Mutational analysis of a minibinder against a T9SS type A sorting domain

An asparagine set between two prolines marks the binding site on the target, a T9SS type A sorting domain-containing protein from a Bacteroidota bacterium. All structures and outcomes described here were computed, and none was measured.

Target sequence: MYSIIDPEKTYDNANICLSQGILYRTQNNQISNSGFLIFPNPAYDNLHINFEIEDDQRATLLIQNGIGQVVQEEILMGSVKERIFNIQNLSNGVYTVKMRLNNEIIHQEKLVILR

Starting binder, 94 residues: HIKLYINVNKYYLGGKLMAILEMKLFRDGEEVYSSYEPVKNKKEAEKQIDRFIKAIPMVVPDISKEKLEKIKEFKNKFLKEIEDFSGTMILELD

This is the structural model for those sequences.
Amino acid sequence: MYSIIDPEKTYDNANICLSQGILYRTQNNQISNSGFLIFPNPAYDNLHINFEIEDDQRATLLIQNGIGQVVQEEILMGSVKERIFNIQNLSNGVYTVKMRLNNEIIHQEKLVILR
Amino acid sequence: HIKLYINVNKYYLGGKLMAILEMKLFRDGEEVYSSYEPVKNKKEAEKQIDRFIKAIPMVVPDISKEKLEKIKEFKNKFLKEIEDFSGTMILELD
């Protein structure tokens, strides 16, 4: 049995080991993705994007299928922090969502569409 | 080797304090699938975890039924064990 104890809040909630895996519990106060979130994932009909770029910048959001073809492309303006895109034309499957700024991919996430 | 990381905590997102459910799936040490979901309560968190688990075979096609059942058990334990709607739990399967 292996445990990690987070002393900040849940010390009296002991970490728990499963018989066939290592289970432990911590208090995690970090945001693990700075400035780019997609949800829901898995998605169904709409994809929400939260992002941060400078107000005067614009970026391209690319959705690629499993073989790397771009199947959807959207413009993200730095003046907003959230966009919602319809993805109903995309079939069930695994996709890659990329954010391109100044010809550089600055964010990439795997997207699953599952209906 | 499969590792599943689940965290729920409150974060600032777009200037608002929101509960965010974070899930990451690793295969052989490599992150292969992750999700960040705003959730209002444990019921919504359970729904989102169920959807995440349902998608695992699409990302790890060779995952065994045995491992999937252990992941479902882990979900139930996570939902039962977290307090104040805050916490991190990790499952590792050989």

In the starting model, binder strand 3 formed backbone hydrogen bonds with that asparagine, target N41, and with target K110. Binder helix 1 lay against target P42, V112 and L114. Mutations below always refer to the binder, and the starting design was the first running best.

Trial 1. E37R/I90Q was compared with the running best, and the advantage in predicted binding went to the running best. In strand 3, E37 had packed on target P40 and hydrogen-bonded to the target N41 backbone, whereas arginine only grazed P40. In strand 4, Q90 gained packing and a backbone hydrogen bond with target Y24, but the pose shifted and binder L13 and V32 lost their contacts. The new interactions apparently did not offset the losses.

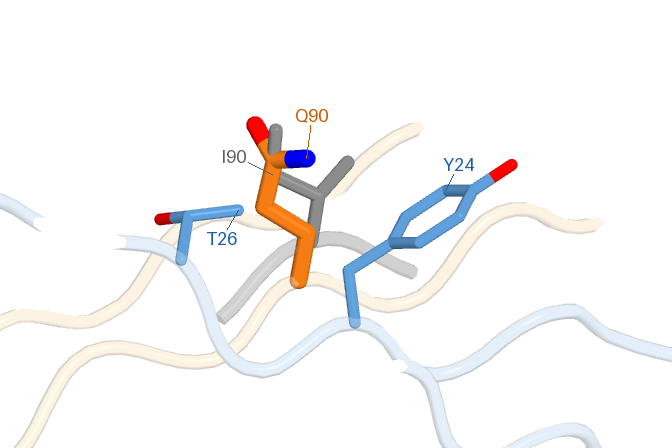
I90Q near target Y24 and T26, with the old side chain gray, the new one orange and target residues blue. Here and below, any dashes link polar atoms that lie close in one sampled model; the discussion ignores those that don't recur across predictions.

Trial 2. Under Y33L/T88S, predicted affinity did not move appreciably. Y33 in strand 3 had packed on target V112, which the smaller leucine only brushed, while S88 in strand 4 gained a backbone hydrogen bond with target T26. In the shifted pose, binder E22 and M58 gained contacts and binder L13 and V32 lost theirs, so the changes may have cancelled.

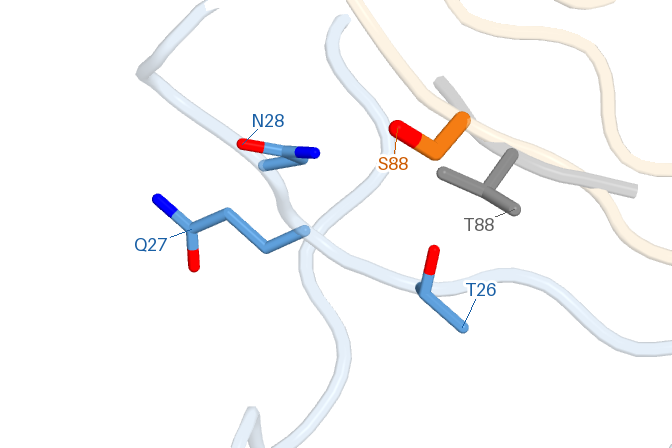
T88S near target T26, Q27 and N28.

Trial 3. When R51V/K77W/E83D/T88K was introduced, predicted binding was weakened, and no reliable pose emerged. R51 in helix 1 had packed on target P42 and hydrogen-bonded to the backbone of target P42 and L114. A valine side chain cannot donate such bonds. The other three positions had made little or no contact, which made R51V the likeliest cause, although it was not isolated.

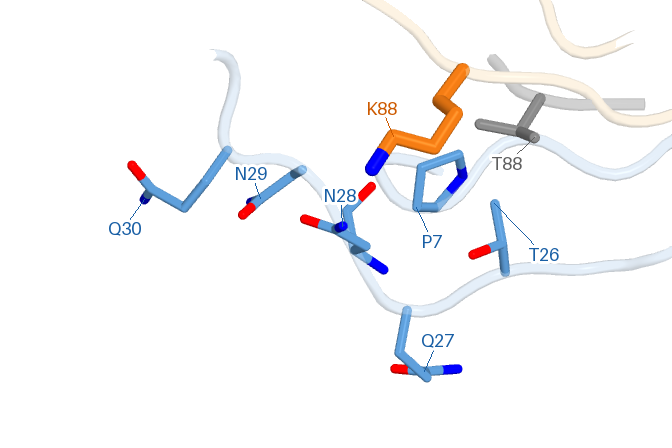
T88K near target P7 and T26 through Q30.

Trial 4. E81R/E83Q was evaluated, and the predicted effect was neutral. The glutamates, in helix 2 and the following loop, had only skimmed target R25, and neither replacement made a steady contact. The pose shifted, but their negative charges seemed to contribute little.

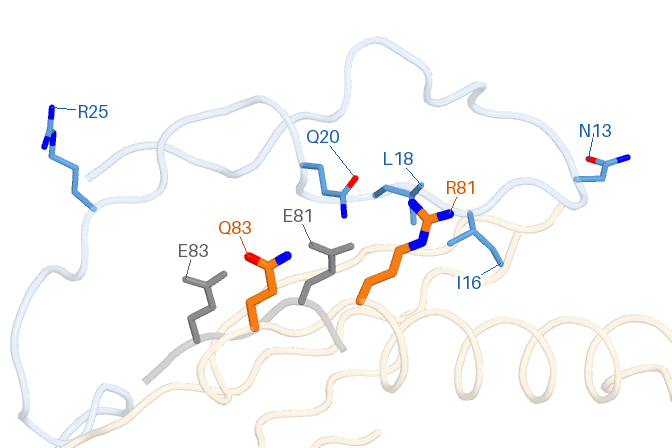
E81R/E83Q with target N13, I16, L18, Q20 and R25.

Trial 5. Relative to the running best, M58S/M89W greatly reduced predicted binding and left the binder without a dependable pose. M58 in helix 1 had covered target G93, V112 and L114, and M89 in strand 4 had rested on target L23. Serine was probably too small and polar for the former patch, though the bulky tryptophan may also have interfered.

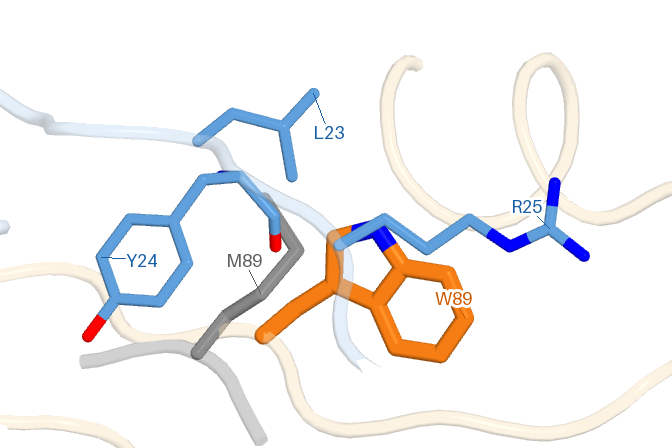
M89W near target L23, Y24 and R25.

Trial 6. If made, N7K/Y11R would probably leave binding about the same, according to the prediction. In strand 1, Y11 had packed on target Q30 and I31, and N7 had made no steady contact. After a shift in pose, K7 and R11 lightly touched target N29 and N33, respectively. The aromatic contact therefore appeared dispensable.

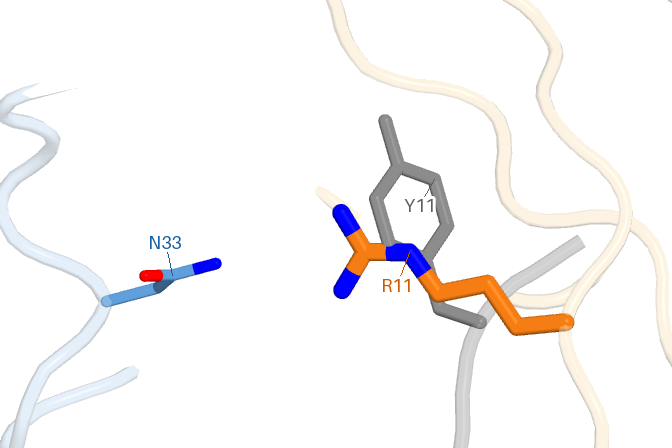
Y11R near target N33, with the old binder laid onto the new pose.

Trial 7. N9H/K24Q/R51F/M58Q was set against the running best, which held a large predicted advantage. The variant could not be placed with confidence. N9 in strand 1 had hydrogen-bonded to the target N28 backbone, while K24 in strand 2 had no steady partner. In helix 1, R51F removed a hydrogen-bond donor and M58Q put a polar amide on a hydrophobic patch. Both changes echoed earlier losses, but their shares could not be separated.

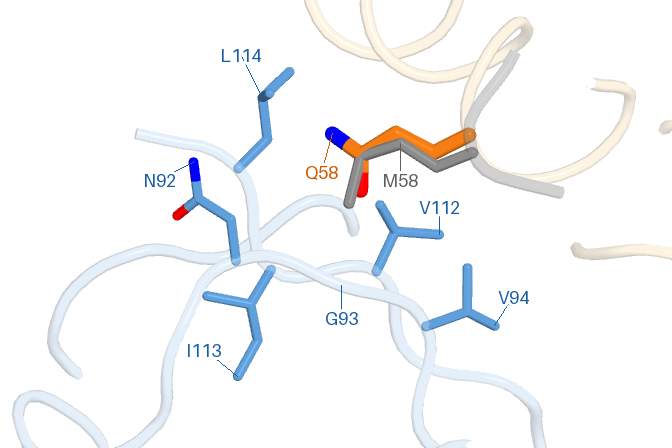
M58Q near target G93, V94, V112 and L114.

Trial 8. Under N7D/Y33K, predicted affinity moved sharply downward, and the pose became uncertain. N7 had made no steady contact, whereas Y33 had lain on target V112. Since leucine had been tolerated at position 33, a charge beside this valine was a more plausible cause than loss of the ring.

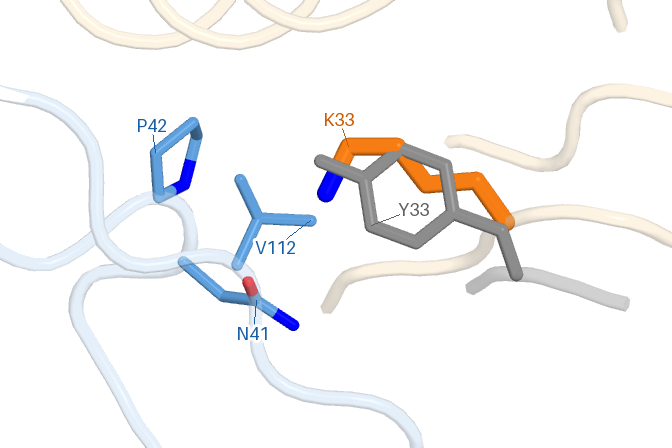
Y33K near target N41, P42 and V112.

Trial 9. When Y33D/S34P/K70Y/G87A was introduced, predicted binding was greatly weakened, with no credible pose. Aspartate again brought a charge to target V112. The backbone of neighbouring S34 had hydrogen-bonded to target N41, and proline, which lacks an amide hydrogen, could have disrupted this pairing. K70 in helix 2 and G87 in strand 4 had made no steady contact.

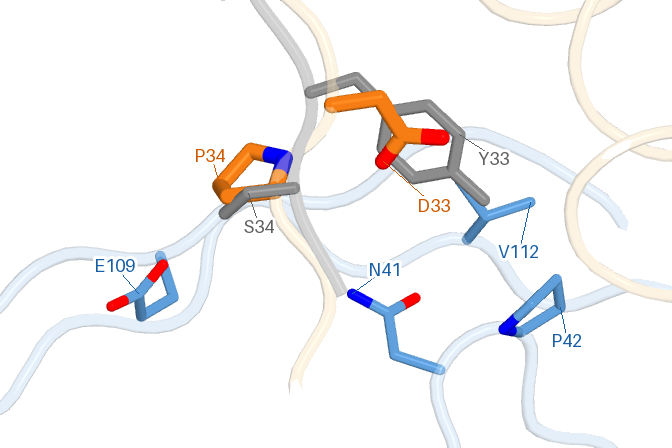
Y33D/S34P near target N41, P42, E109 and V112.

Trial 10. E83K/E92I was evaluated, and the predicted verdict was neutral. Position 83 lost its faint contact with target R25, and position 92 in strand 4 traded slight contacts with target Q20 and G21 for others with target Y2 and S3. Binder L13 left target L37 and N50 as the pose shifted, at no evident net cost.

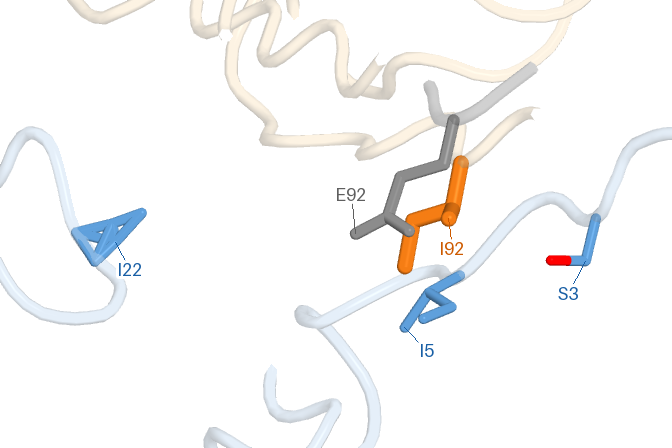
E92I near target S3, I5 and I22.

Trial 11. Relative to the running best, G14K/S35T greatly improved predicted binding, and both mutations were carried forward. Loop position 14 made no steady contact before or after. In strand 3, T35 kept the packing on target N41 but lost the serine's hydrogen bond to its backbone. In the shifted pose, binder E37 gained packing on target F39 and binder F52 on target P42, while binder L13 disengaged. Threonine favors strands and may have seated this segment better, but neither mutation was tested alone.

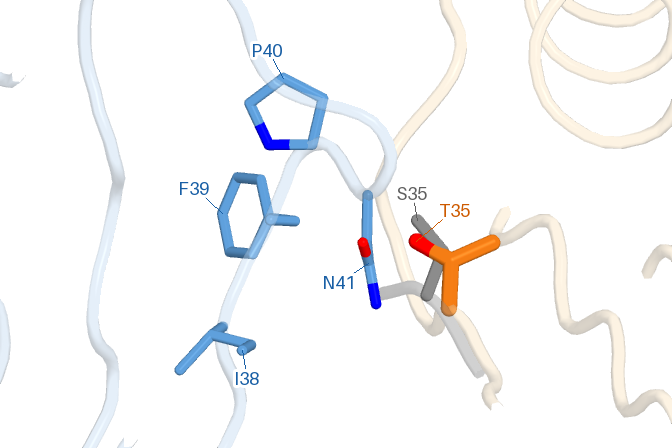
S35T near target I38, F39, P40 and N41.

Trial 12. If made, L13F/F74N/E92S/D94N would be expected to improve binding, and this variant became the running best. Positions 13 (strand 1), 74 (helix 2) and 94 (the C-terminus) had no steady contact before or after, and position 92 lost only slight contacts with target A14 and I16. The pose was different, and contacts at the mutated positions did not explain the gain.

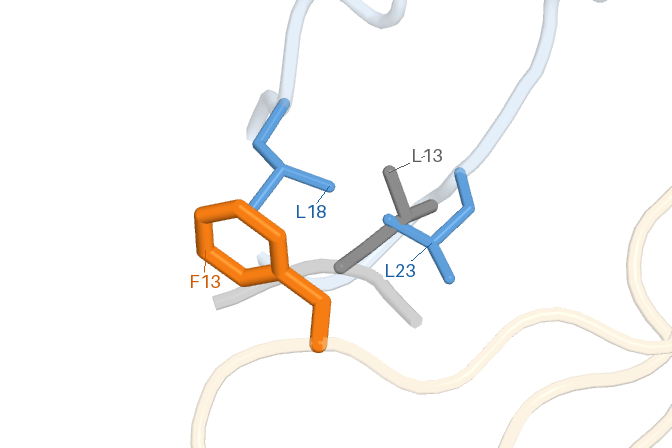
L13F near target L18 and L23, with the old binder laid onto the new pose.

Trial 13. Between T35S/E37Q and the running best, the predicted advantage lay with the running best. S35 regained its hydrogen bond to the target N41 backbone, and Q37 kept the glutamate's contacts with target F39, P40 and N41. However, the pose shifted and binder Q48 lost its hydrogen bond to the target P42 backbone. This was consistent with a preference for T35, although the lost charge at 37 could also have mattered.

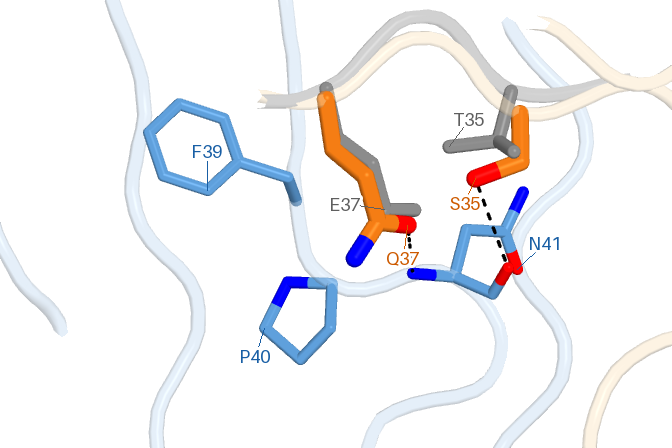
T35S/E37Q near target F39, P40 and N41, with the old binder laid onto the new pose.

Trial 14. Under N74F/G87L, predicted affinity moved downward. The binder adopted another pose, but neither the helix 2 nor the strand 4 position steadily touched the target before or after. Any effect of these larger, hydrophobic side chains was presumably indirect.

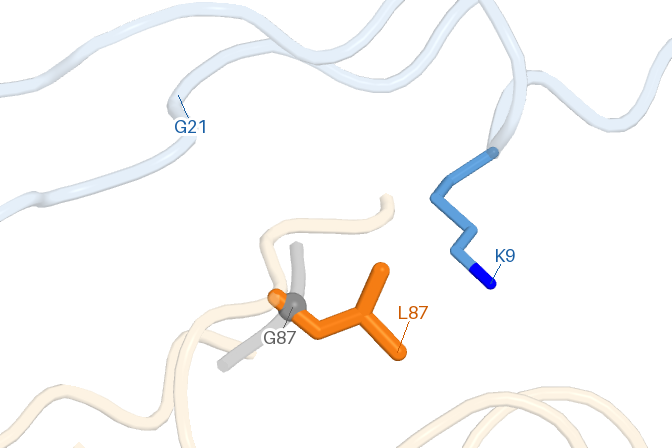
G87L near target K9 and G21, with the old binder laid onto the new pose.

Trial 15. When Y11K/N74F was introduced, predicted binding was weakened. Y11 packed on target L23 in the running best, whereas lysine found no steady partner in the altered pose. Position 74 again stayed out of contact, although N74F had now accompanied two losses.

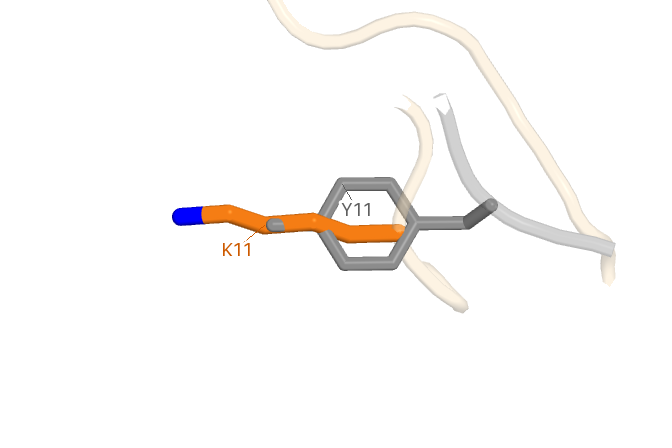
Y11K with the old binder laid onto the new pose and no target residue close enough to be drawn.

Trial 16. Y11K/Y36L was evaluated, and the predicted result was neutral. In strand 3, Y36 had packed on target I31 and L37. In the new pose, leucine retained L37, while K11 left target L23 and took up I31, perhaps compensating. Tolerance of Y11K here suggested that N74F contributed to the preceding loss.

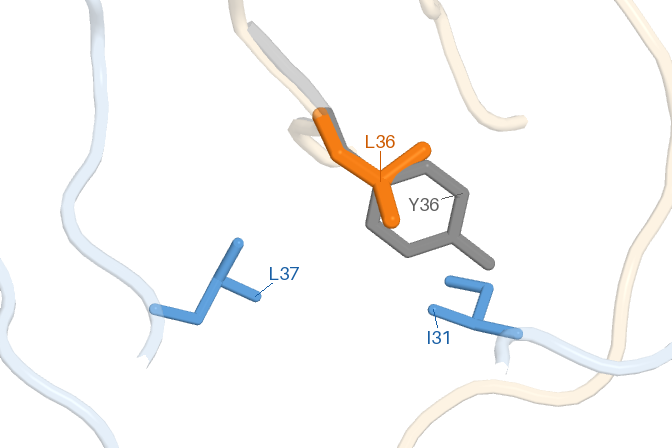
Y36L near target I31 and L37, with the old binder laid onto the new pose.

The best design overall came from trial 12 and carried L13F/G14K/S35T/F74N/E92S/D94N. It was predicted to bind far better than the starting design, and its interface was modelled with confidence.

Final sequence: HIKLYINVNKYYFKGKLMAILEMKLFRDGEEVYSTYEPVKNKKEAEKQIDRFIKAIPMVVPDISKEKLEKIKENKNKFLKEIEDFSGTMILSLN

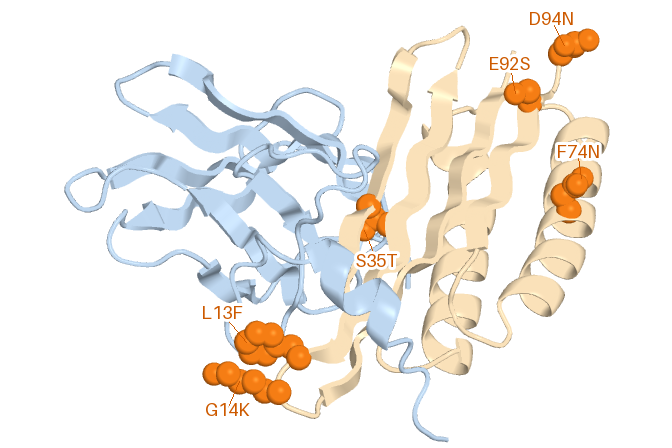
The final complex, with the target pale blue, the binder pale orange and side chains that differ from the start shown as orange spheres.

The predictions favored a binder whose strand 3 ran along target F39 to N41, with S34 free to make its backbone hydrogen bond, threonine at 35 and glutamate at 37. Hydrophobic side chains, tyrosine or leucine, suited position 33 by target V112 and position 36 by target L37. In helix 1, the favored arrangement had Q48 and R51 hydrogen-bonding to the backbone around target P42, F52 packing on that proline, and M58 and V59 covering target G93, V94 and V112. Positions 11, 81, 83 and 92 tolerated change, and asparagine appeared preferable to phenylalanine at 74.

The predictions disfavored variants with a charge at 33, proline at 34, arginine at 37, a hydrophobic replacement for R51 or a polar replacement for M58. Because every trial combined mutations, these preferences remained inferences.